The target was a bacterial PilZ domain-containing protein.

Target sequence: MMTSDRTIRWIENLAEQELLIKSGEKSSIDISTTKEEVLSVETGNFVQDLLHQFEYLVRLFNSRVDSDGLQIKLVRGSDSGSGFSLIRNRMKLTLSAPSPGRIQLGCMKIVEEGAAMPPKTTVMFTGVIESEFGTFHDVEWYFLGAKVGAEQVARHYLTEFIQASR

Starting minibinder: DRLRRRLRRLLRAAERLNSDTSFPTIISVLAEFEAVARAAGDREVARALAEALERVFRDNGIDLEIKEREDGGDPRFIFIIELR

A model of the two together, with the target as the first chain:
Amino acid sequence: MMTSDRTIRWIENLAEQELLIKSGEKSSIDISTTKEEVLSVETGNFVQDLLHQFEYLVRLFNSRVDSDGLQIKLVRGSDSGSGFSLIRNRMKLTLSAPSPGRIQLGCMKIVEEGAAMPPKTTVMFTGVIESEFGTFHDVEWYFLGAKVGAEQVARHYLTEFIQASR
Amino acid sequence: DRLRRRLRRLLRAAERLNSDTSFPTIISVLAEFEAVARAAGDREVARALAEALERVFRDNGIDLEIKEREDGGDPRFIFIIELR
């Protein structure tokens, strides 16, 4: 039972929190802050899982197409690991985590650098994946009310992006 | 209850709109609108929300047009954005 290590760590963490509260070093209000911190870390982990899935799938897709015009470029975000983007045929899909427990996507036409602010920008679709704490205090991710993993999300949105960027 | 929570999220996201609003912030508001529209499950409610959101954007110097796209039963939207 390899989950016993997580169970032991979970109960040890609870005990440590009780001791900190007893000593006055931490208030019971700080317990809710700890939940937020866990959610923030797990959101970063899920974004990294998504990045790995997209990198793998994009590499496979690019290896099967026969011209540069069909290929997808994956670009990491420049700020604090805030997400990443896919670019193809003047379409850009951006994935970000604007808050703990929330991941969002937007697919839009790229503005050419020579046009200052284009009069129109078209967003083709958006998406949101949200978390909930599961029965065993682990973080679970949901898309349209269904529990999902990073592979399922990546397959869905890579398909949407390839179709939108034709 | 989920609708009420998502509506509160949409309102909070929309409060961040101003004349200097970044594109990622715009995307966040649009994603919240789609979540609310889906949770409502009512085309007339979604249209009313879309019209209200377009007015809020316009009040903040952003022309937004929300077009509904039918795509296999799930409501889908296309957003056209012009800065003024």

All the structures and binding effects here came from computational prediction, with none measured in a laboratory.

We began with Arg9Lys, Arg76Lys and Ile78Pro. The binder's Arg9 and Arg76 formed salt bridges with the target's Glu130 and Glu160, while Ile78 grazed target residues 122–124. In this binder, the changes were predicted to reduce binding, so the starting design remained our template. No new residue held a steady contact, the pose shifted, and binder Phe79 lost its backbone hydrogen bond to target Val123. Proline, lacking an amide hydrogen, may have disturbed that strand pairing.

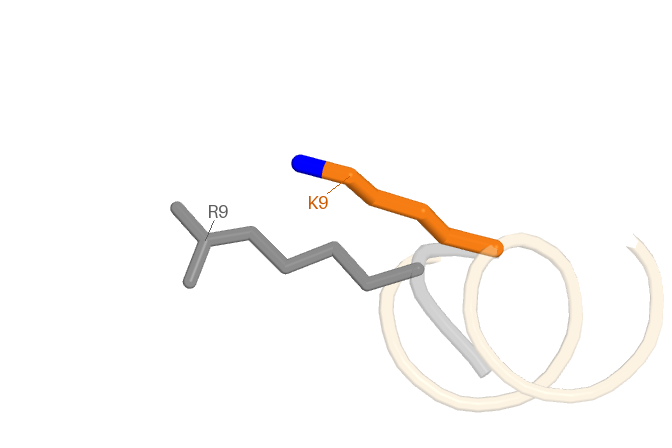
Arg9Lys, with the old binder laid onto the new pose and no target residue close enough to draw; close-ups show old side chains gray, new ones orange and target residues blue. Throughout, dashed lines are the polar contacts of just the one model drawn; the description keeps to bonds found in a majority of the models.

Next came Arg6Glu, in the first helix, where arginine paired with the target's Glu130 but also sat near its like-charged Arg102. Introducing it left predicted affinity about the same, and the template stayed. Glutamate made no steady contact, so perhaps an attraction and a repulsion disappeared together.

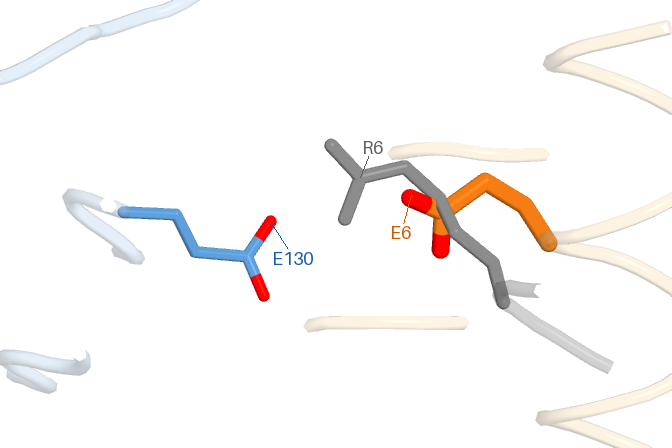
Arg6Glu beside target Glu130.

Leu30Met replaced a second-helix residue that brushed the target's Val123 and Thr126. With it in place, the binder was expected to bind worse, and we kept the template. Methionine settled against Val123, but binder Phe23 lost its own contact there, suggesting that the two competed for room.

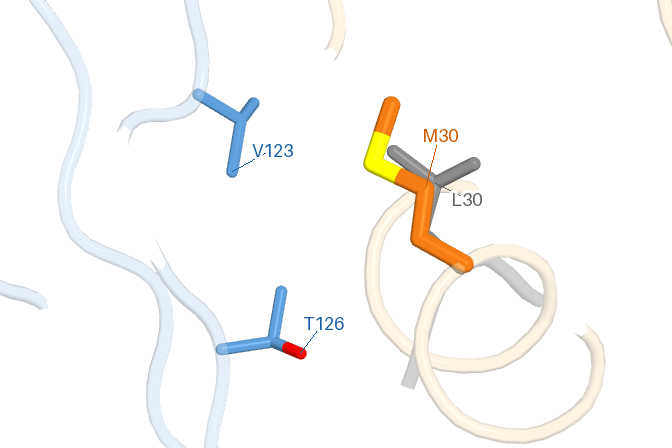
Leu30Met with target Val123 and Thr126.

Ile80Asp lay in the binder's second strand, where isoleucine rested against the target's Lys120. This change was predicted to boost binding, and the variant became the template. Aspartate hydrogen-bonded to target Thr122, binder Ile81 gained packing against target Thr121, and binder Leu83 formed a backbone hydrogen bond with target Pro119. A short polar side chain apparently suited the threonine and let the strands pair further along.

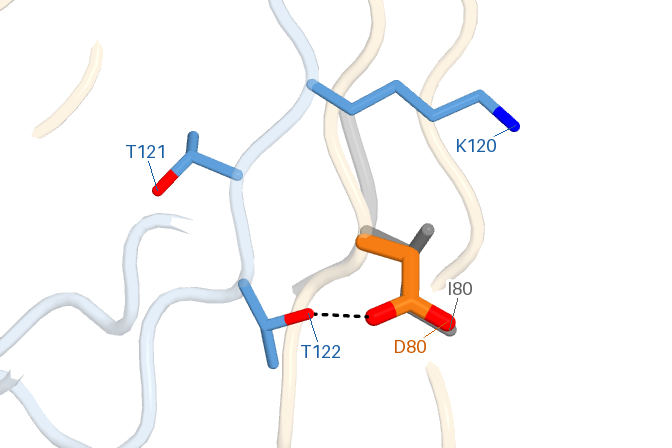
Ile80Asp with target Lys120, Thr121 and Thr122.

Ser28Phe, Ile78Tyr and Glu82Lys altered residues that lightly touched the target around Arg102, Met124 and Lys120, respectively. Introducing them decreased predicted affinity, leaving the template unchanged. Phe28 lay against the target's Pro98, Arg102 and Gln104, Tyr78 against its Met124, and Lys82 against its Lys120. Yet the contacts just gained by binder residues 81 and 83 vanished, so the extra packing may have cost some strand pairing.

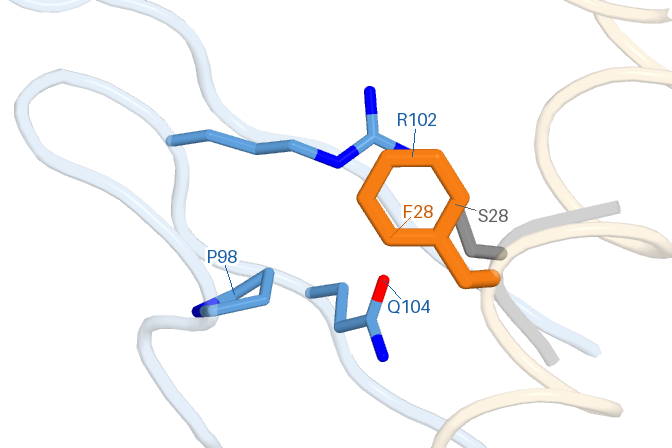
Ser28Phe with target Pro98, Arg102 and Gln104.

Then came Arg6Ala, Ser28Gly and Glu32Thr. The binder's Arg6 paired with target Glu130, Ser28 skimmed target Arg102 and Gln104, and Glu32 formed a salt bridge with Arg102 while lying near the like-charged Glu130. This variant was predicted to bind far better and became the template. Ala6 made no steady contact, while the Gly28 backbone and Thr32 both hydrogen-bonded to Arg102. Smaller residues may have let the helix settle without the repulsion from Glu130, though no single change could take the credit.

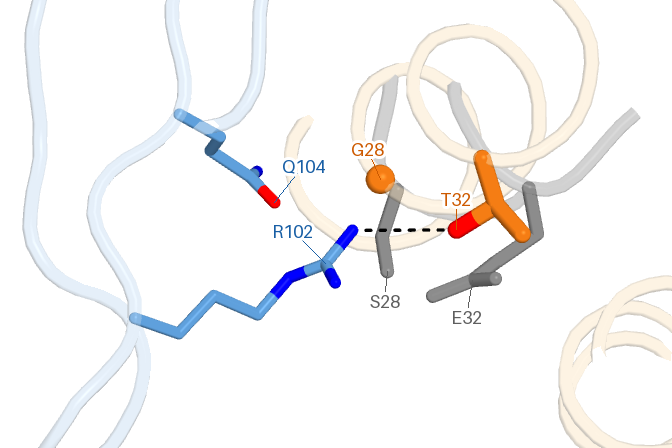
Ser28Gly and Glu32Thr with target Arg102 and Gln104.

Phe77Leu, Ile78Phe and Glu82Asp all fell in the second strand. Phe77 grazed the target's Met124 and Phe125, Ile78 leaned on Met124, and Glu82 brushed target Pro119 and Lys120. Together they sharply reduced predicted binding and were discarded. Residues 77 and 78 held no steady contact, although Asp82 bonded to target Lys120 and Thr122. The strand seemed to slip by two residues, with binder Ile81 replacing Phe79 opposite target Val123, probably a poorer alignment.

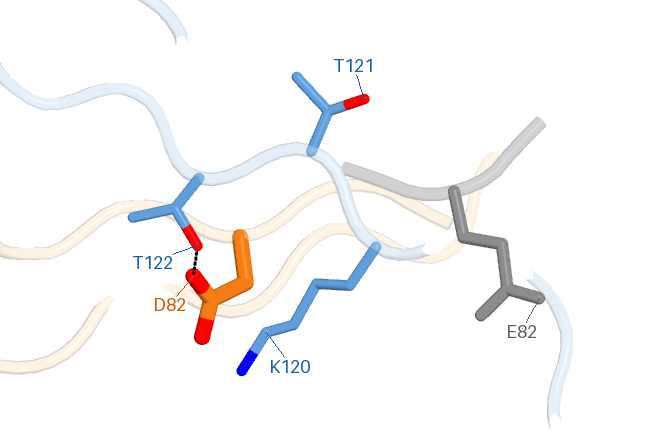
Glu82Asp with target Lys120, Thr121 and Thr122, the old binder laid onto the new pose.

In the variant with Ala31Val, Arg38Phe and Arg69Phe, the original alanine had sat lightly against target Arg102 and residues 126–128, Arg38 against target Leu144, and Arg69 just within reach of target Met124. Introducing these changes greatly decreased predicted affinity, so the template stood. Neither phenylalanine found a steady partner. Val31 pressed against target Thr126 and Val128, while binder Gly28 and Glu34 lost hydrogen bonds to target Arg102 and the Thr126 backbone. Valine may have propped the helix away.

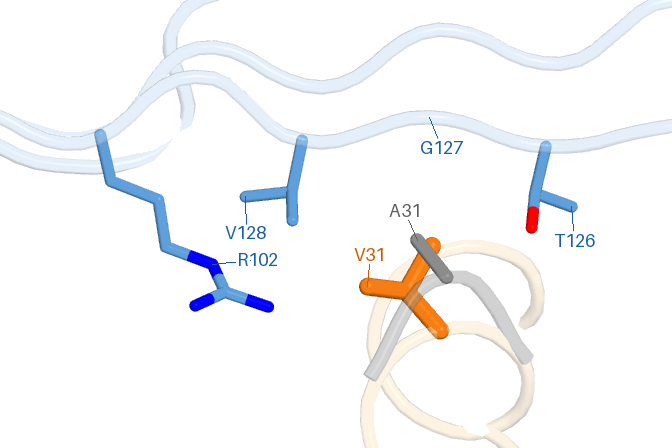
Ala31Val with target Arg102, Thr126, Gly127 and Val128.

Ile27Val, Leu30Ser and Ala35Val came next. Ile27 packed against the target's Gly106 and Val123, Leu30 grazed its Thr126, and Ala35 its Val128 and Leu144. With these in place, the binder was expected to bind far worse, and the template stayed. No reliable pose emerged, so we could only suspect that trimming residues 27 and 30 removed useful hydrophobic surface.

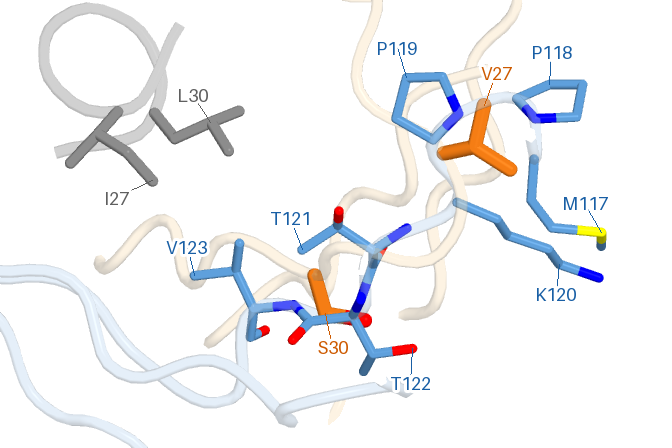
Ile27Val and Leu30Ser with target residues 117–123, the variant laid onto the template's pose.

We turned to Phe23Glu, Ile78Thr and Ile81Val. By now Phe23 only skimmed target Thr121, Ile78 rested on target Met124, and Ile81 paired with Thr121 through the backbone. These changes boosted predicted binding, giving a new template. Glu23 lay against the target's Met108 and Met117 and hydrogen-bonded to the Met117 backbone. Binder Ile26 and Ile27 also reached Met117, and Leu30 packed against target Val123. Thr78 made only glancing contact, and Val81 kept its pairing. Engaging the Met117 loop probably helped, although glutamate was never tested alone.

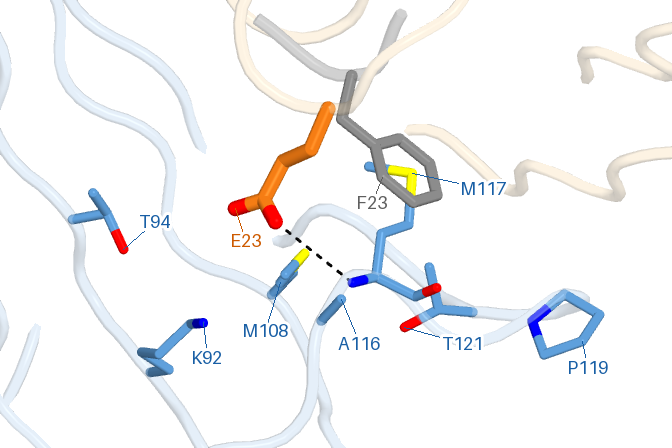
Phe23Glu with nearby target residues, including Met108, Met117 and Thr121.

Leu30Gln, Phe77Met and Phe79Asp involved Leu30, which lay against target Val123, and Phe77, which brushed target Met124 and Phe125. Phe79 paired with the Val123 backbone and covered Val123 and target Thr126. Introducing the three cut predicted affinity steeply, and we retained the template. The model found no trustworthy pose, possibly because polar groups were ill suited to covering a valine.

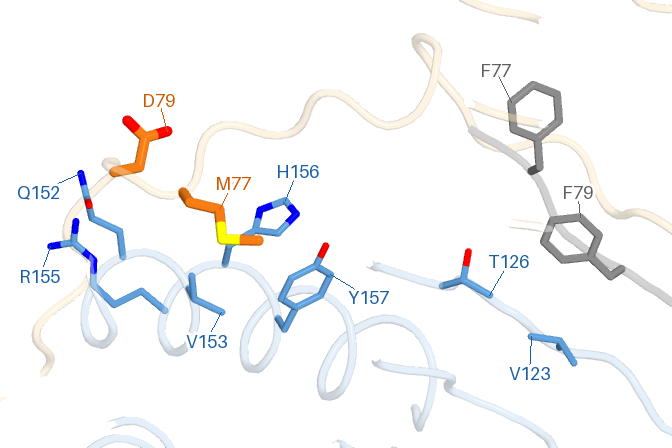
Phe77Met and Phe79Asp with target Val123, Thr126, His156 and neighbors, the variant laid onto the template's pose.

Phe79Tyr added only a hydroxyl to that ring over target Val123 and Thr126. With it in place, the binder was expected to bind about as well, and the template stayed. Tyrosine lost the Thr126 packing but kept both the backbone bond and the packing at Val123, which apparently sufficed.

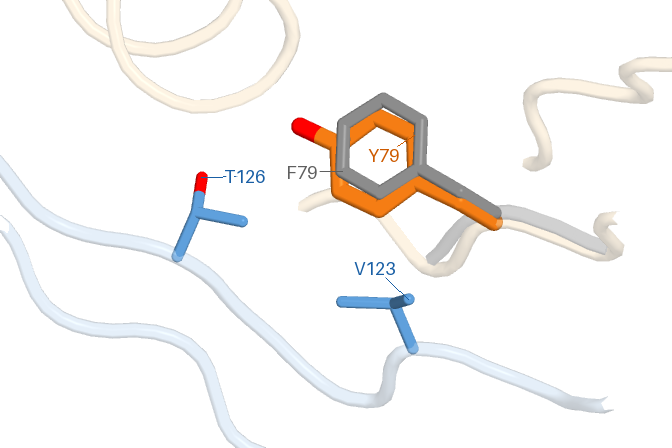
Phe79Tyr with target Val123 and Thr126.

Ala31Ile, Glu34Arg and Ala35Glu replaced two alanines that grazed the target around Val128 and a glutamate that hydrogen-bonded to target Thr126. They were predicted to reduce binding greatly and were dropped. Without a dependable pose the cause was uncertain, but larger side chains may have crowded this helix face.

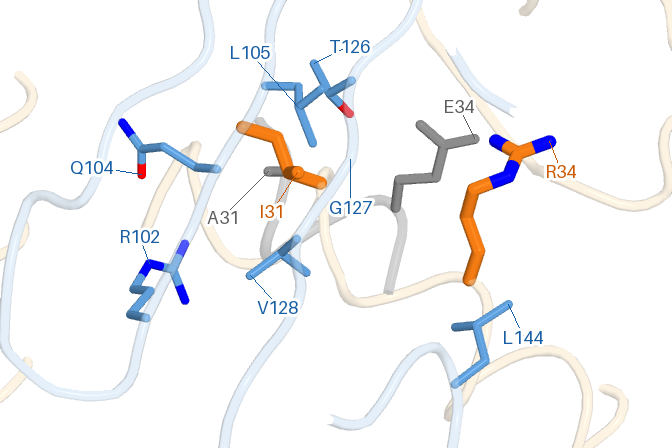
Glu34Arg and Ala31Ile with target Arg102, Thr126, Val128 and neighbors, the variant laid onto the template's pose.

Arg38Lys, Phe77Met and Asp80Gln altered the contact with target Leu144, the light touch on target Met124 and Phe125, and the hydrogen bond to target Thr122, respectively. Introducing them greatly lowered predicted affinity, so the template remained. Lys38 still reached Leu144, but Met77 held no steady contact and Gln80 lost the hydrogen bond. Glutamine may have been too long for aspartate's job.

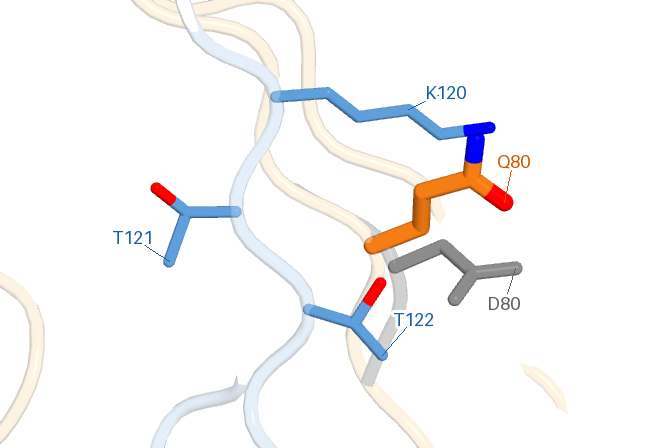
Asp80Gln with target Lys120, Thr121 and Thr122.

Ala31Val, Arg38Glu and Val81Ser replaced the alanine near target Thr126 and Val128, the arginine on target Leu144, and the valine paired with target Thr121. With these in place, the binder was expected to bind far worse, and the template held. No convincing pose was found. Crowding at residue 31 and serine's weaker preference for strands were both possible causes.

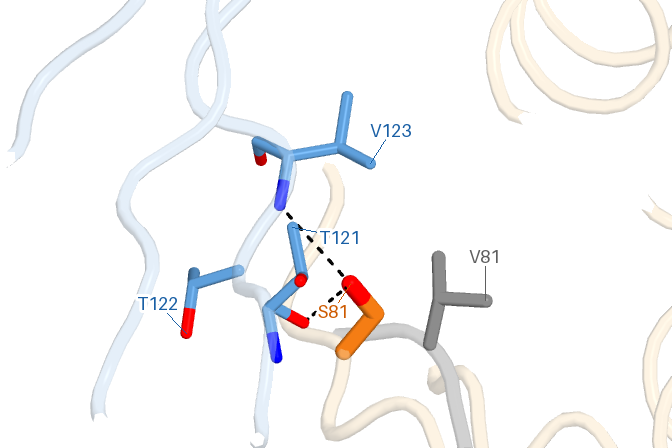
Val81Ser with target Thr121, Thr122 and Val123, the variant laid onto the template's pose.

The best design overall carried Arg6Ala, Phe23Glu, Ser28Gly, Glu32Thr, Ile78Thr, Ile80Asp and Ile81Val. It had a confidently modelled interface and was predicted to bind far better than the start.

Final sequence: DRLRRALRRLLRAAERLNSDTSEPTIIGVLATFEAVARAAGDREVARALAEALERVFRDNGIDLEIKEREDGGDPRFTFDVELR

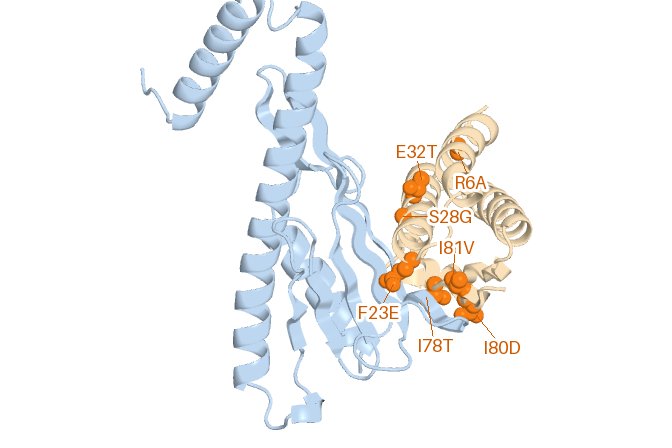
The final complex, with the target pale blue, the binder pale orange and side chains that differ from the start as orange spheres.

So what did this target want? The predictions favored a binder strand whose residues 79, 81 and 83 paired through the backbone with target Val123, Thr121 and Pro119. They favored an aromatic ring at 79 and a short hydrogen-bonding aspartate at 80, and the best design kept Arg76 paired with target Glu160.

Along the binder's helix, they favored Glu23 at the target's Met117 loop, hydrophobic Ile26, Ile27 and Leu30 around target Met117 and Val123, and small Gly28 and Thr32 at target Arg102. Glu34 held target Thr126, and Arg38 rested on target Leu144.

The predictions argued against methionine at binder position 30. More tentatively, since these changes came in groups, they disfavored bulk at 28, 31 and 35, polar residues at 30, aspartate at 79, proline or aromatics at 78, and replacing Phe77.